Nanobody variants against a mycobacterial PASTA domain-containing protein

The target was a PASTA domain-containing protein from Mycobacteriaceae, possibly a single domain of it. The modelled site ran from its N-terminal loop along a strand and a second loop to one face of a helix, and included a short segment from later in the chain.

Target sequence: MVVPTSAPTRSWTMPDLTGRNLQAAQDAIQALTNDEVFFTSSTDLTGRGRNQVLDRNWQVCTSTPAPGATFTKDTAINFGVVRVDTERCP

Starting nanobody (VHH) sequence: QVQLQESGGGLVQPGGSLRLSCAASGFTGSSVFSSWVRQAPGEGREWVSFIDDRSGKTYYADSVKGRFTIARDNVKNTLYLLMDSLKSDDTAVYYCAKLVPDSGGKFKLYWGQGTQVTVSS

Modelled complex:
């Protein structure tokens, strides 16, 4: 019988990160998961296809998975974003 | 010093109820969320419920929805988990956890020490 390794976190619940800037949202996921989920992606919700070069210039409007949904280390996390201060979430 | 302290765990029969408490002290700013996490023997940790500290919205894992209620008392700085209709699958150590912004724009996740809940006939 193989002795089980120390149990990692099996799953997390996605917090509501809407209204935070994209950098803060990414940092929150890294802190929540102790870096087991280090990378996330983001999508410009205006449809203009802009790249999020400096994450603190973008605010989170949506997340995939949605707030309250369960995710694991293998879940792809995406934040739907618009620019801070000048754009409103749709 | 930041501290989270759980209490209220114990042995209960299936169908029973418990209320867990998590007293928070030493926090100087607002948090992102406050939550309950459980870890059953030999298993990974599972987020059970959280409350968004800005909006007050509550969220539950499907496994506990309709049976568990998260609440907070901001005057006492205490987070609660009211557990009803307990099942053997709810047996676990329950932790409270708070995600808090720190200086410099980073976040830290604070954990309590856990309280044991055992559901057994």
């Amino acid at each position: 019988m193989v002795v089980p390794t120390s149990a990692p976190t099996r799953s997390w619940t996605m917090p509501d990160l809407t209204g935070r800037n994209l950098q803060a949202a990414q940092d929150a996921i890294q802190a929540l998961t102790n870096d087991e989920v280090f990378f996330t992606s983001s999508t410009d919700l205006t449809g203009r296809g802009r790249n999020q070069v400096l994450d603190r210039n973008w605010q989170v409007c949506t997340s995939t998975p949605a707030p309250g949904a369960t995710f694991t280390k293998d879940t792809a996390i995406n934040f739907g974003v618009v620019r801070v201060d000048t754009e409103r979430c749709p | 010093q930041v501290q989270l302290q759980e209490s209220g765990g114990g042995l209960v029969q299936p169908g029973g109820s418990l209320r867990l408490s998590c007293a928070a002290s030493g926090f100087t700013g607002s948090s992102v969320f406050s939550s309950w996490v459980r870890q059953a023997p030999g298993e990974g940790r599972e987020w059970v419920s959280f409350i968004d500290d800005r909006s007050g919205k509550t969220y539950y894992a499907d496994s506990v929805k309709g049976r568990f209620t998260i609440a907070r008392d901001n005057v006492k700085n205490t987070l609660y988990l009211l557990m009803d209709s307990l099942k053997s699958d709810d047996t676990a150590v329950y932790y409270c956890a708070k995600l808090v912004p720190d200086s410099g724009g980073k976040f830290k996740l604070y954990w309590g020490q856990g309280t044991q809940v055992t559901v057994s006939s």

All structures and binding effects described here were computed, and would need to be confirmed by experiment. Residues were numbered sequentially along each chain, not by an antibody scheme. Every mutation was made in the binder, on the running best.

Trial 1. V32E+D52R replaced CDR1 Val32, which rested against target Arg20, and CDR2 Asp52, which lay near the like-charged target Asp16. Relative to the starting design, the pair made the nanobody a poorer predicted binder and was dropped. No reliable pose emerged. Both new charges looked complementary to their target neighbours, so the earlier contacts did not explain the loss.

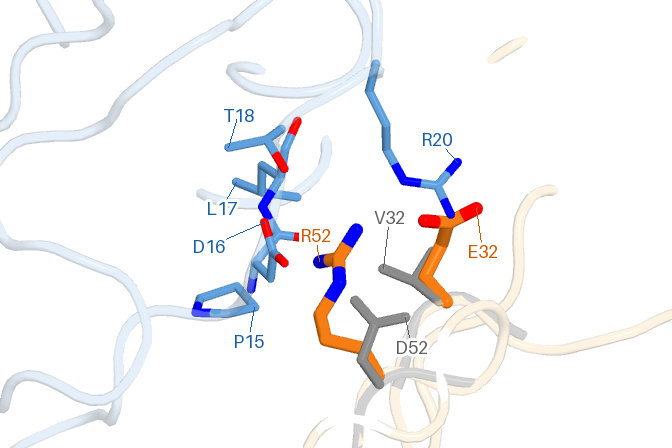
V32E+D52R overlaid on the earlier pose near target Asp16 and Arg20, with old side chains gray, new ones orange and target residues blue. Only one of the repeated predictions is pictured each time, with dashes for its possible hydrogen bonds; some don't hold up in repeat predictions, and the text doesn't count them.

Trial 2. F33M+G105S changed CDR1 Phe33, which packed against target Pro15 and Leu32, and CDR3 Gly105, which grazed target Asp27. Predicted binding improved greatly, and the variant became the running best. Met33 kept the Pro15 contact and Ser105 settled against target Gln23 and Ala24, although the framework lost contacts with target Thr9 and Arg10. A more adaptable side chain at 33 or the added CDR3 packing may have helped; the two were not separated.

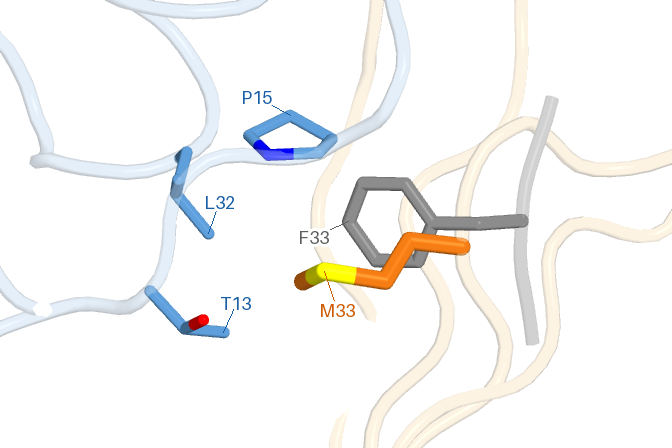
F33M beside target Thr13, Pro15 and Leu32.

Trial 3. V32T placed a hydroxyl at Val32, which now only brushed target Pro15 and Arg20. Against the running best, the variant lost on predicted affinity and was set aside. Thr32 packed against and hydrogen-bonded to Arg20, and binder Tyr59 gained a hydrogen bond to target Asp16. These additions did not account for the result, though stripping water from the hydroxyl may have cost more than they returned.

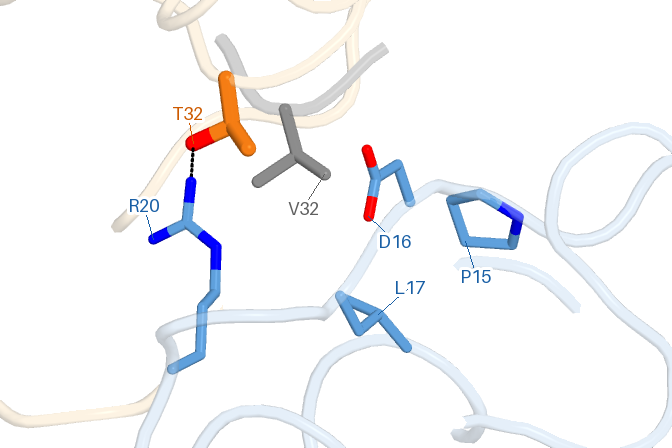
V32T beside target Pro15 and Arg20.

Trial 4. F50L+K106R altered CDR2 Phe50, which covered target Thr13, Pro15 and Gly68, and CDR3 Lys106, in marginal contact with target Asp27. The mutations made the nanobody a much poorer predicted binder than the running best, and neither was kept. The variant could not be placed with confidence. Leucine may have filled the flat ring's space badly, but an effect of Arg106 could not be excluded.

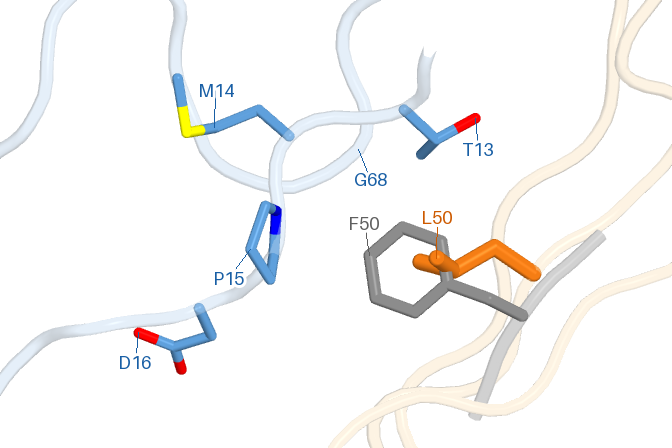
F50L beside target Thr13, Pro15 and Gly68.

Trial 5. M33N exchanged Met33, which lay against target Pro15, for a shorter amide. Computed binding suffered, and methionine stayed. Asn33 hardly reached Pro15, and restored framework contacts with target Thr9 and Arg10 did not compensate. The nonpolar proline ring probably needed a longer, greasier partner.

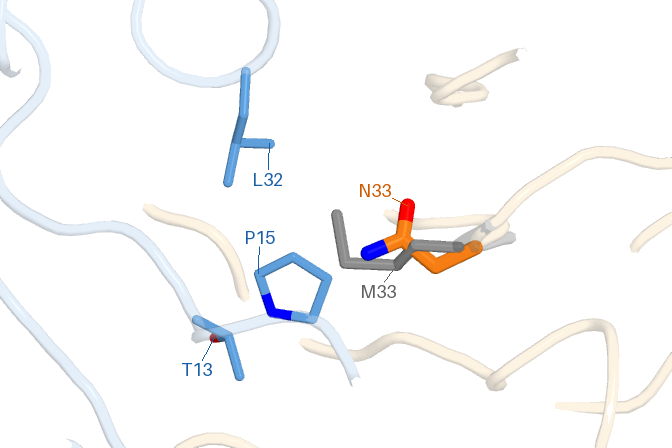
M33N beside target Thr13, Pro15 and Leu32.

Trial 6. F107L+L109I changed two CDR3 residues: Phe107, which lay across target Arg20, Ala24, Asp27 and Ala28, and Leu109, which met target Leu32. Against the running best, the variant lost heavily on predicted affinity and was discarded. It had no dependable pose. Both replacements were still hydrophobic, which suggested that size and shape mattered along the target helix at one or both positions.

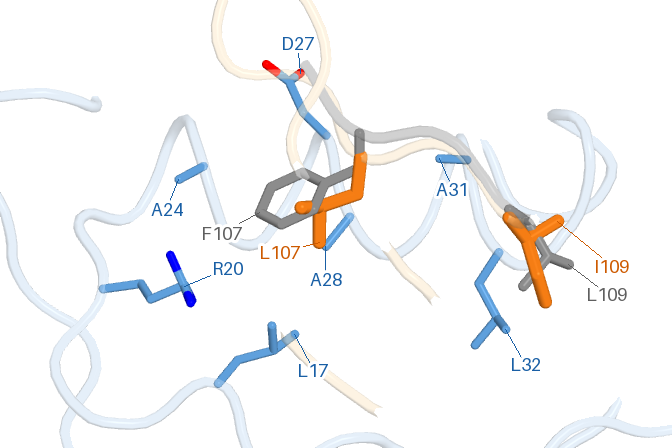
F107L+L109I overlaid on the earlier pose near target Ala24, Ala28 and Leu32.

Trial 7. K108R swapped one positive side chain for another at CDR3 Lys108, which skimmed target Ala31. Relative to the running best, it made the nanobody a roughly equivalent predicted binder, and lysine was retained. Arg108 touched Ala31 just as lightly, as might be expected at the edge of an interface.

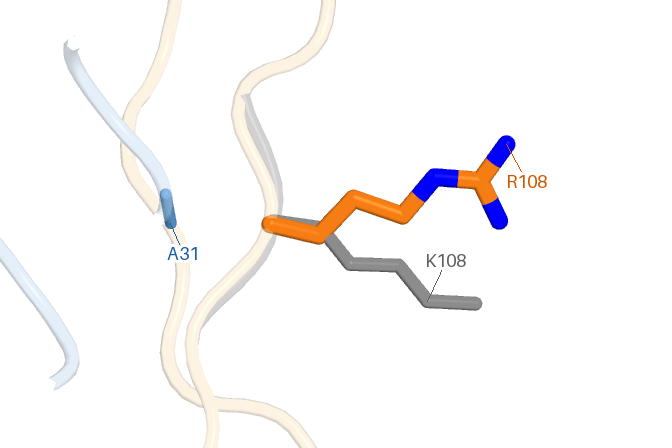
K108R beside target Ala31.

Trial 8. Y59W+P101W replaced CDR2 Tyr59, which sat on target Pro67 and Gly68, and CDR3 Pro101, which grazed target Arg20. Predicted binding suffered badly, and the running best stood. No trustworthy pose was obtained. Either bulky indole could have crowded the interface, and the trial did not distinguish between them.

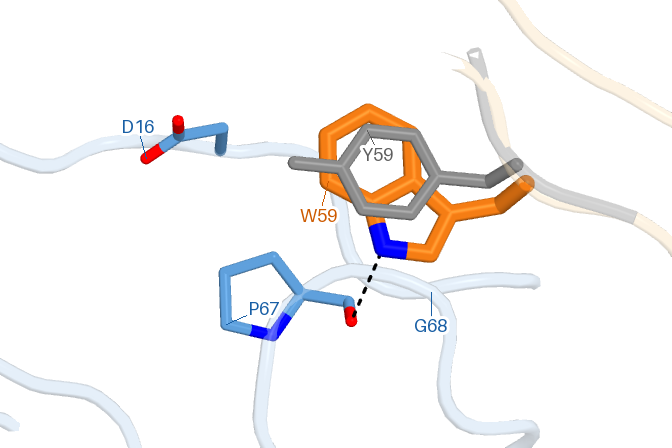
Y59W beside target Asp16, Pro67 and Gly68.

Trial 9. D52L+S105D removed the charge of Asp52, which pressed against target Asp16, and added one at Ser105, which contacted target Gln23 and Ala24. The variant lost to the running best on modelled affinity and was not kept. Leu52 met target Pro15, Pro67 and Gly68, while Asp105 added a hydrogen bond to target Asn21 and a salt bridge to target Arg56. However, the pose shifted and binder Phe50 left Pro15 and Gly68, so the new contacts may have come at the expense of overall fit.

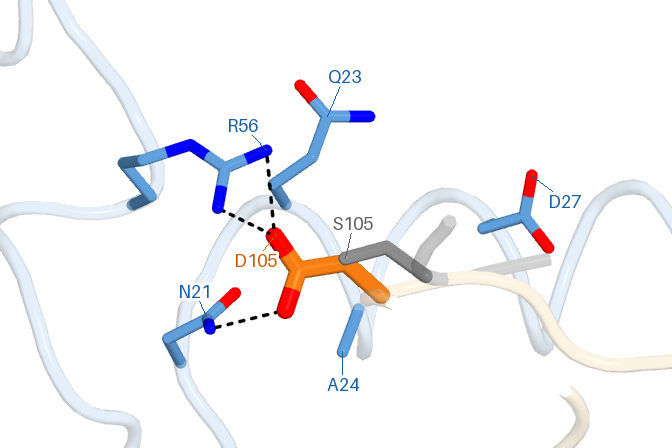
S105D beside target Asn21, Gln23, Ala24 and Arg56.

Trial 10. R54Y+Y59D changed CDR2 Arg54, which hydrogen-bonded to the backbone of target Asp16 and Thr18, and Tyr59, the partner of target Pro67 and Gly68. Relative to the running best, the pair made the nanobody a far poorer predicted binder and was rejected. The complex could not be modelled reliably. Loss of the arginine's hydrogen bonds, the tyrosine's packing or both was a plausible cause.

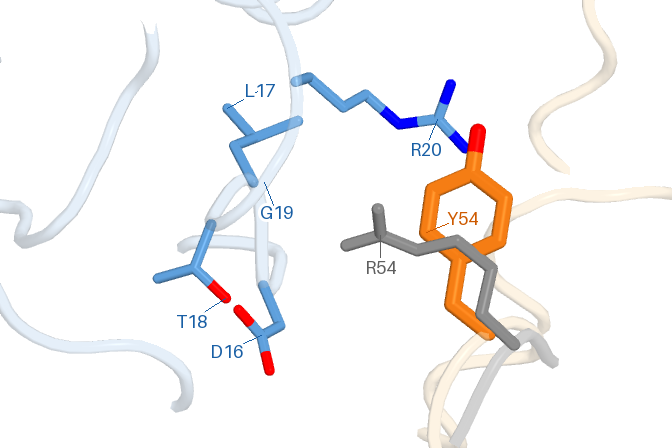
R54Y overlaid on the earlier pose near target Asp16, Thr18 and Arg20.

Trial 11. R54D alone reversed the charge of Arg54, which held the target backbone while lying close to the positive target Arg20. Predicted binding suffered, so arginine remained. Asp54 formed a salt bridge with Arg20 but gave up the bonds to target Asp16 and Thr18. Arginine's reach and hydrogen-bond donors were apparently worth more than relief of the charge repulsion.

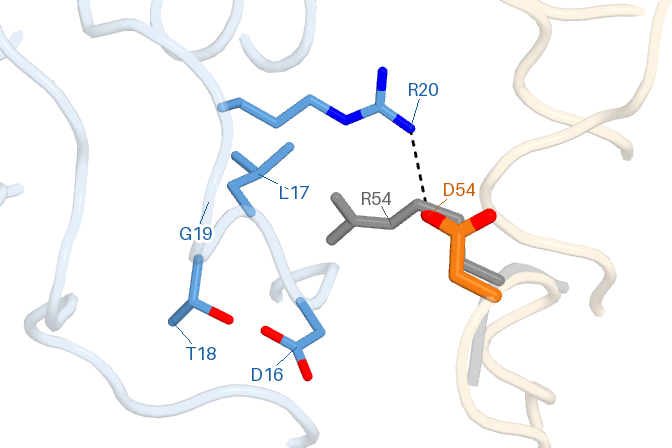
R54D beside target Asp16, Thr18 and Arg20.

Trial 12. R54K+L109I made conservative changes to Arg54, bonded to the backbone of target Asp16 and Thr18, and Leu109, packed against target Leu32. Against the running best, the variant lost by a wide margin on computed affinity and was dropped. No convincing pose was found. Lysine has less hydrogen-bonding capacity than arginine, and isoleucine branches nearer the backbone than leucine; either difference could have mattered.

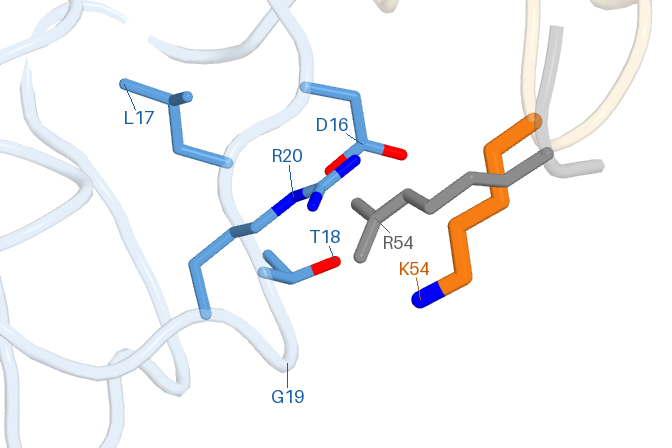
R54K beside target Asp16, Thr18 and Arg20.

Trial 13. V32E, this time alone, put an acid in place of Val32, which lightly touched target Pro15 and Arg20. It made the nanobody a poorer predicted binder than the running best, and valine was kept. Glu32 formed a salt bridge with Arg20, and binder Glu43 regained one with target Arg10. The contacts did not explain the loss, although, as with threonine, a polar group here may have been costly to desolvate.

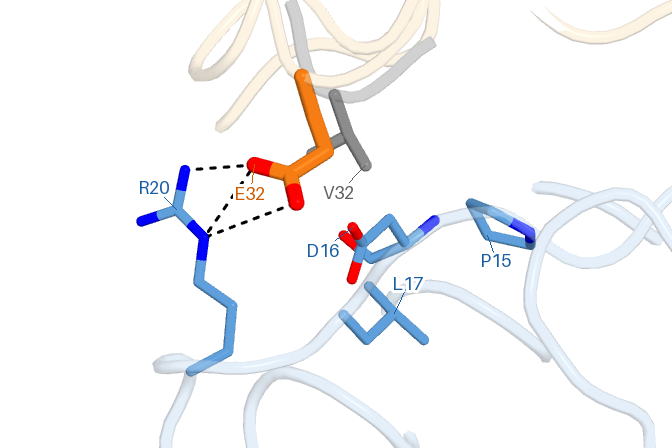
V32E beside target Pro15 and Arg20.

Trial 14. S30D+L109A altered CDR1 Ser30, which had no persistent target contact, and shortened Leu109, the partner of target Leu32. Modelled binding suffered severely, and neither mutation was carried forward. The pose became uncertain. Loss of the leucine-to-leucine packing seemed the likelier cause, but it was not tested alone.

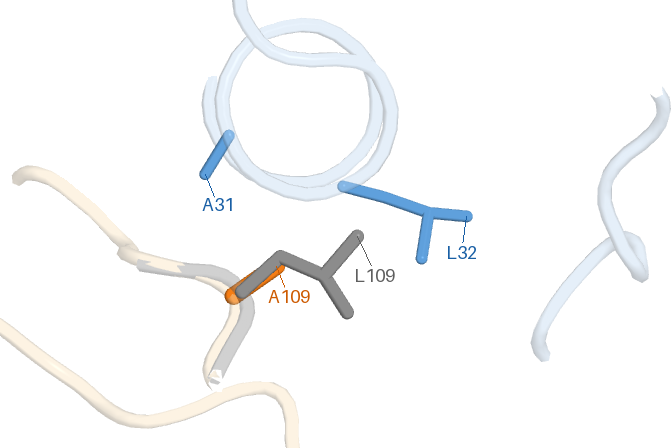
L109A beside target Ala31 and Leu32.

Trial 15. F50H+S105N replaced Phe50, which lay on target Thr13, Pro15 and Gly68, and Ser105, which lay on target Gln23 and Ala24. The variant won on predicted affinity and became the running best. His50 packed against and hydrogen-bonded to Thr13, while Asn105 kept the serine's packing and bonded to target Asn21. Binder Arg45 and Trp47 gained backbone hydrogen bonds with target Ser11, and binder Lys106 formed a salt bridge with target Asp27. Polar groups that found partners while still packing probably helped, though neither mutation could be credited alone.

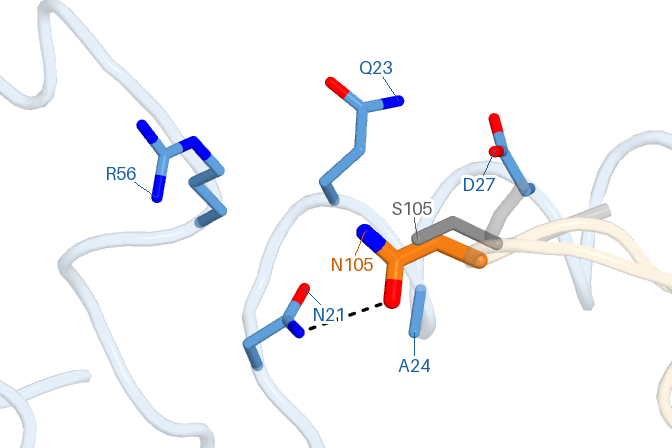
S105N beside target Asn21, Gln23 and Ala24.

Trial 16. R54K+N105S changed Arg54, still bonded to the backbone of target Asp16 and Thr18, and Asn105, bonded to target Asn21. Relative to the running best, the pair made the nanobody a poorer predicted binder and was set aside. Lys54 held no stable contact, and Ser105 kept its packing without the hydrogen bond. Either loss may have counted, but positive charge alone did not reproduce the arginine's contacts.

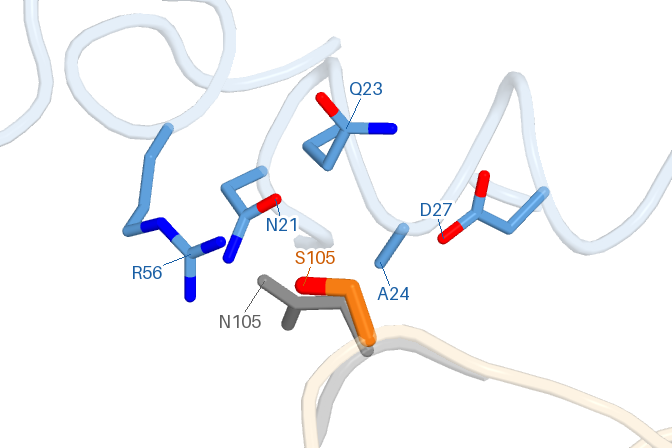
N105S beside target Asn21, Gln23 and Ala24.

Trial 17. P101E introduced an acid at CDR3 Pro101, which by then had no consistent target contact. Predicted binding improved, and the variant became the running best. Glu101 formed a salt bridge with target Arg20, and binder Arg45 gained a hydrogen bond to the backbone of target Thr5. Binder Asn105 lost its hold on target Asn21 and Ala24, and binder Lys106 its salt bridge. The new charge pair probably outweighed those losses, perhaps partly by offsetting the repulsion between target Arg20 and binder Arg54.

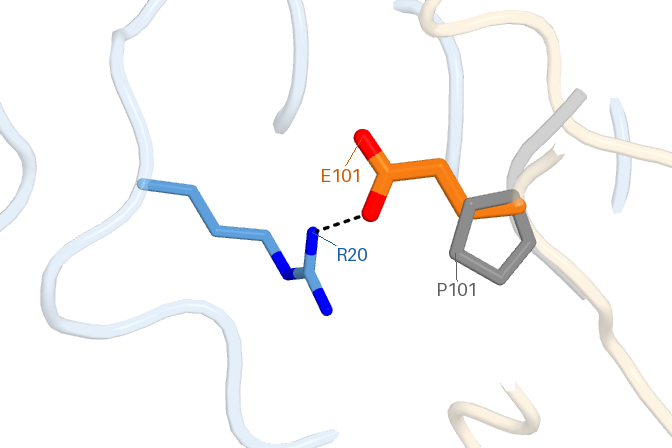
P101E beside target Arg20.

Trial 18. R54D+E101Y replaced Arg54, which now had a salt bridge to target Asp16 as well as its backbone bonds, and Glu101, paired with target Arg20. Against the running best, the variant lost heavily on predicted affinity and was discarded. Asp54 and Tyr101 each merely brushed Arg20. The likely cause was that both polar attachments to this target loop had gone at once.

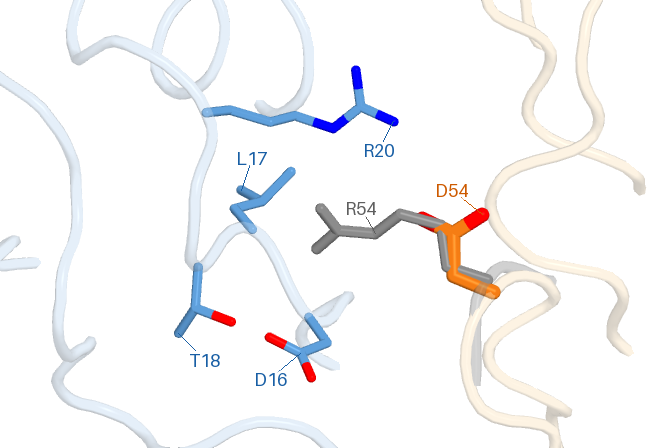
R54D beside target Asp16, Thr18 and Arg20.

Trial 19. H50F+R54Y changed His50, hydrogen-bonded to target Thr13, and Arg54, engaged with target Asp16 and Thr18. The mutations made the nanobody a much poorer predicted binder than the running best and were not kept. Phe50 spread over target Thr13, Met14, Pro15 and Gly68 without the hydrogen bond, and Tyr54 found no lasting partner. Binder Met33 and Arg45 also lost contacts. Broader packing apparently could not replace the missing polar interactions.

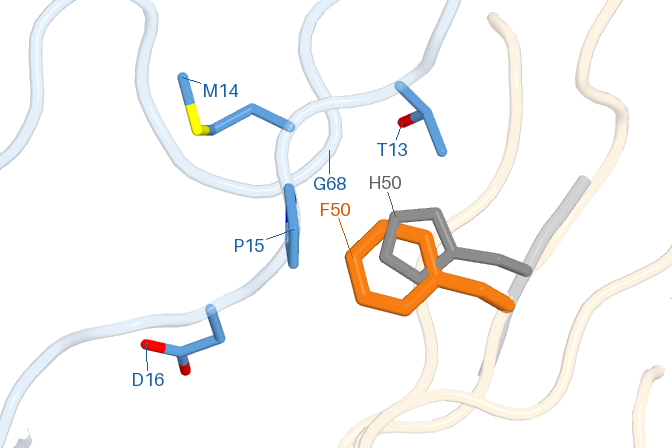
H50F beside target Thr13, Met14, Pro15 and Gly68.

The best design overall came from trial 17. It carried F33M+F50H+P101E+G105N relative to the start, was predicted to bind far better, and had a confidently modelled interface.

Final sequence: QVQLQESGGGLVQPGGSLRLSCAASGFTGSSVMSSWVRQAPGEGREWVSHIDDRSGKTYYADSVKGRFTIARDNVKNTLYLLMDSLKSDDTAVYYCAKLVEDSGNKFKLYWGQGTQVTVSS

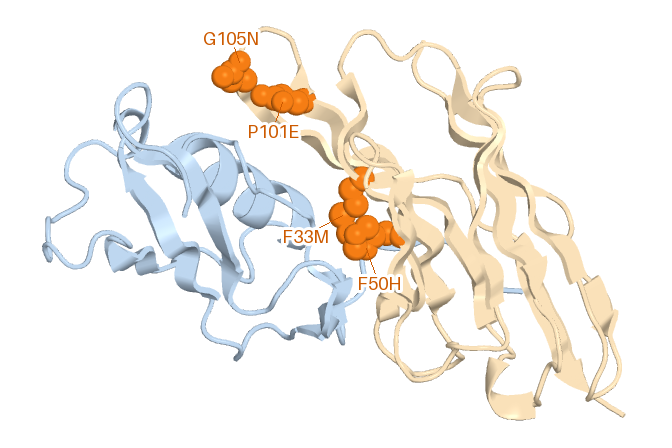
The whole final complex, with the target pale blue, the binder pale orange and the side chains that differ from the start as orange spheres.

Taken together, the predictions favored a binder that met the target's Asp16 to Arg20 loop with well-placed polar groups. Arginine at binder position 54 bonded to the loop backbone and Asp16, and every variant lacking it fared worse. Glutamate at 101 paired with target Arg20. Histidine at 50, bonded to target Thr13, was favored together with asparagine at 105, although the asparagine's hydrogen bond did not persist.

Around that loop, the predictions favored nonpolar packing: binder Met33 on target Pro15 and Leu32, binder Tyr59 on target Pro67 and Gly68, and binder Phe107 and Leu109 along the target helix. The evidence for the last three came only from paired mutations. Framework residues Glu43, Arg45 and Trp47 held the target's N-terminal loop and strand but were never varied.

The predictions disfavored threonine or glutamate at binder position 32, a short amide at 33, leucine at 50 combined with arginine at 106, paired tryptophans at 59 and 101, and variants that reshaped the side chains at 107 or 109. A new salt bridge was not sufficient in itself: acids at 32, 54 and 101 each reached target Arg20, but only the one at 101 improved predicted binding.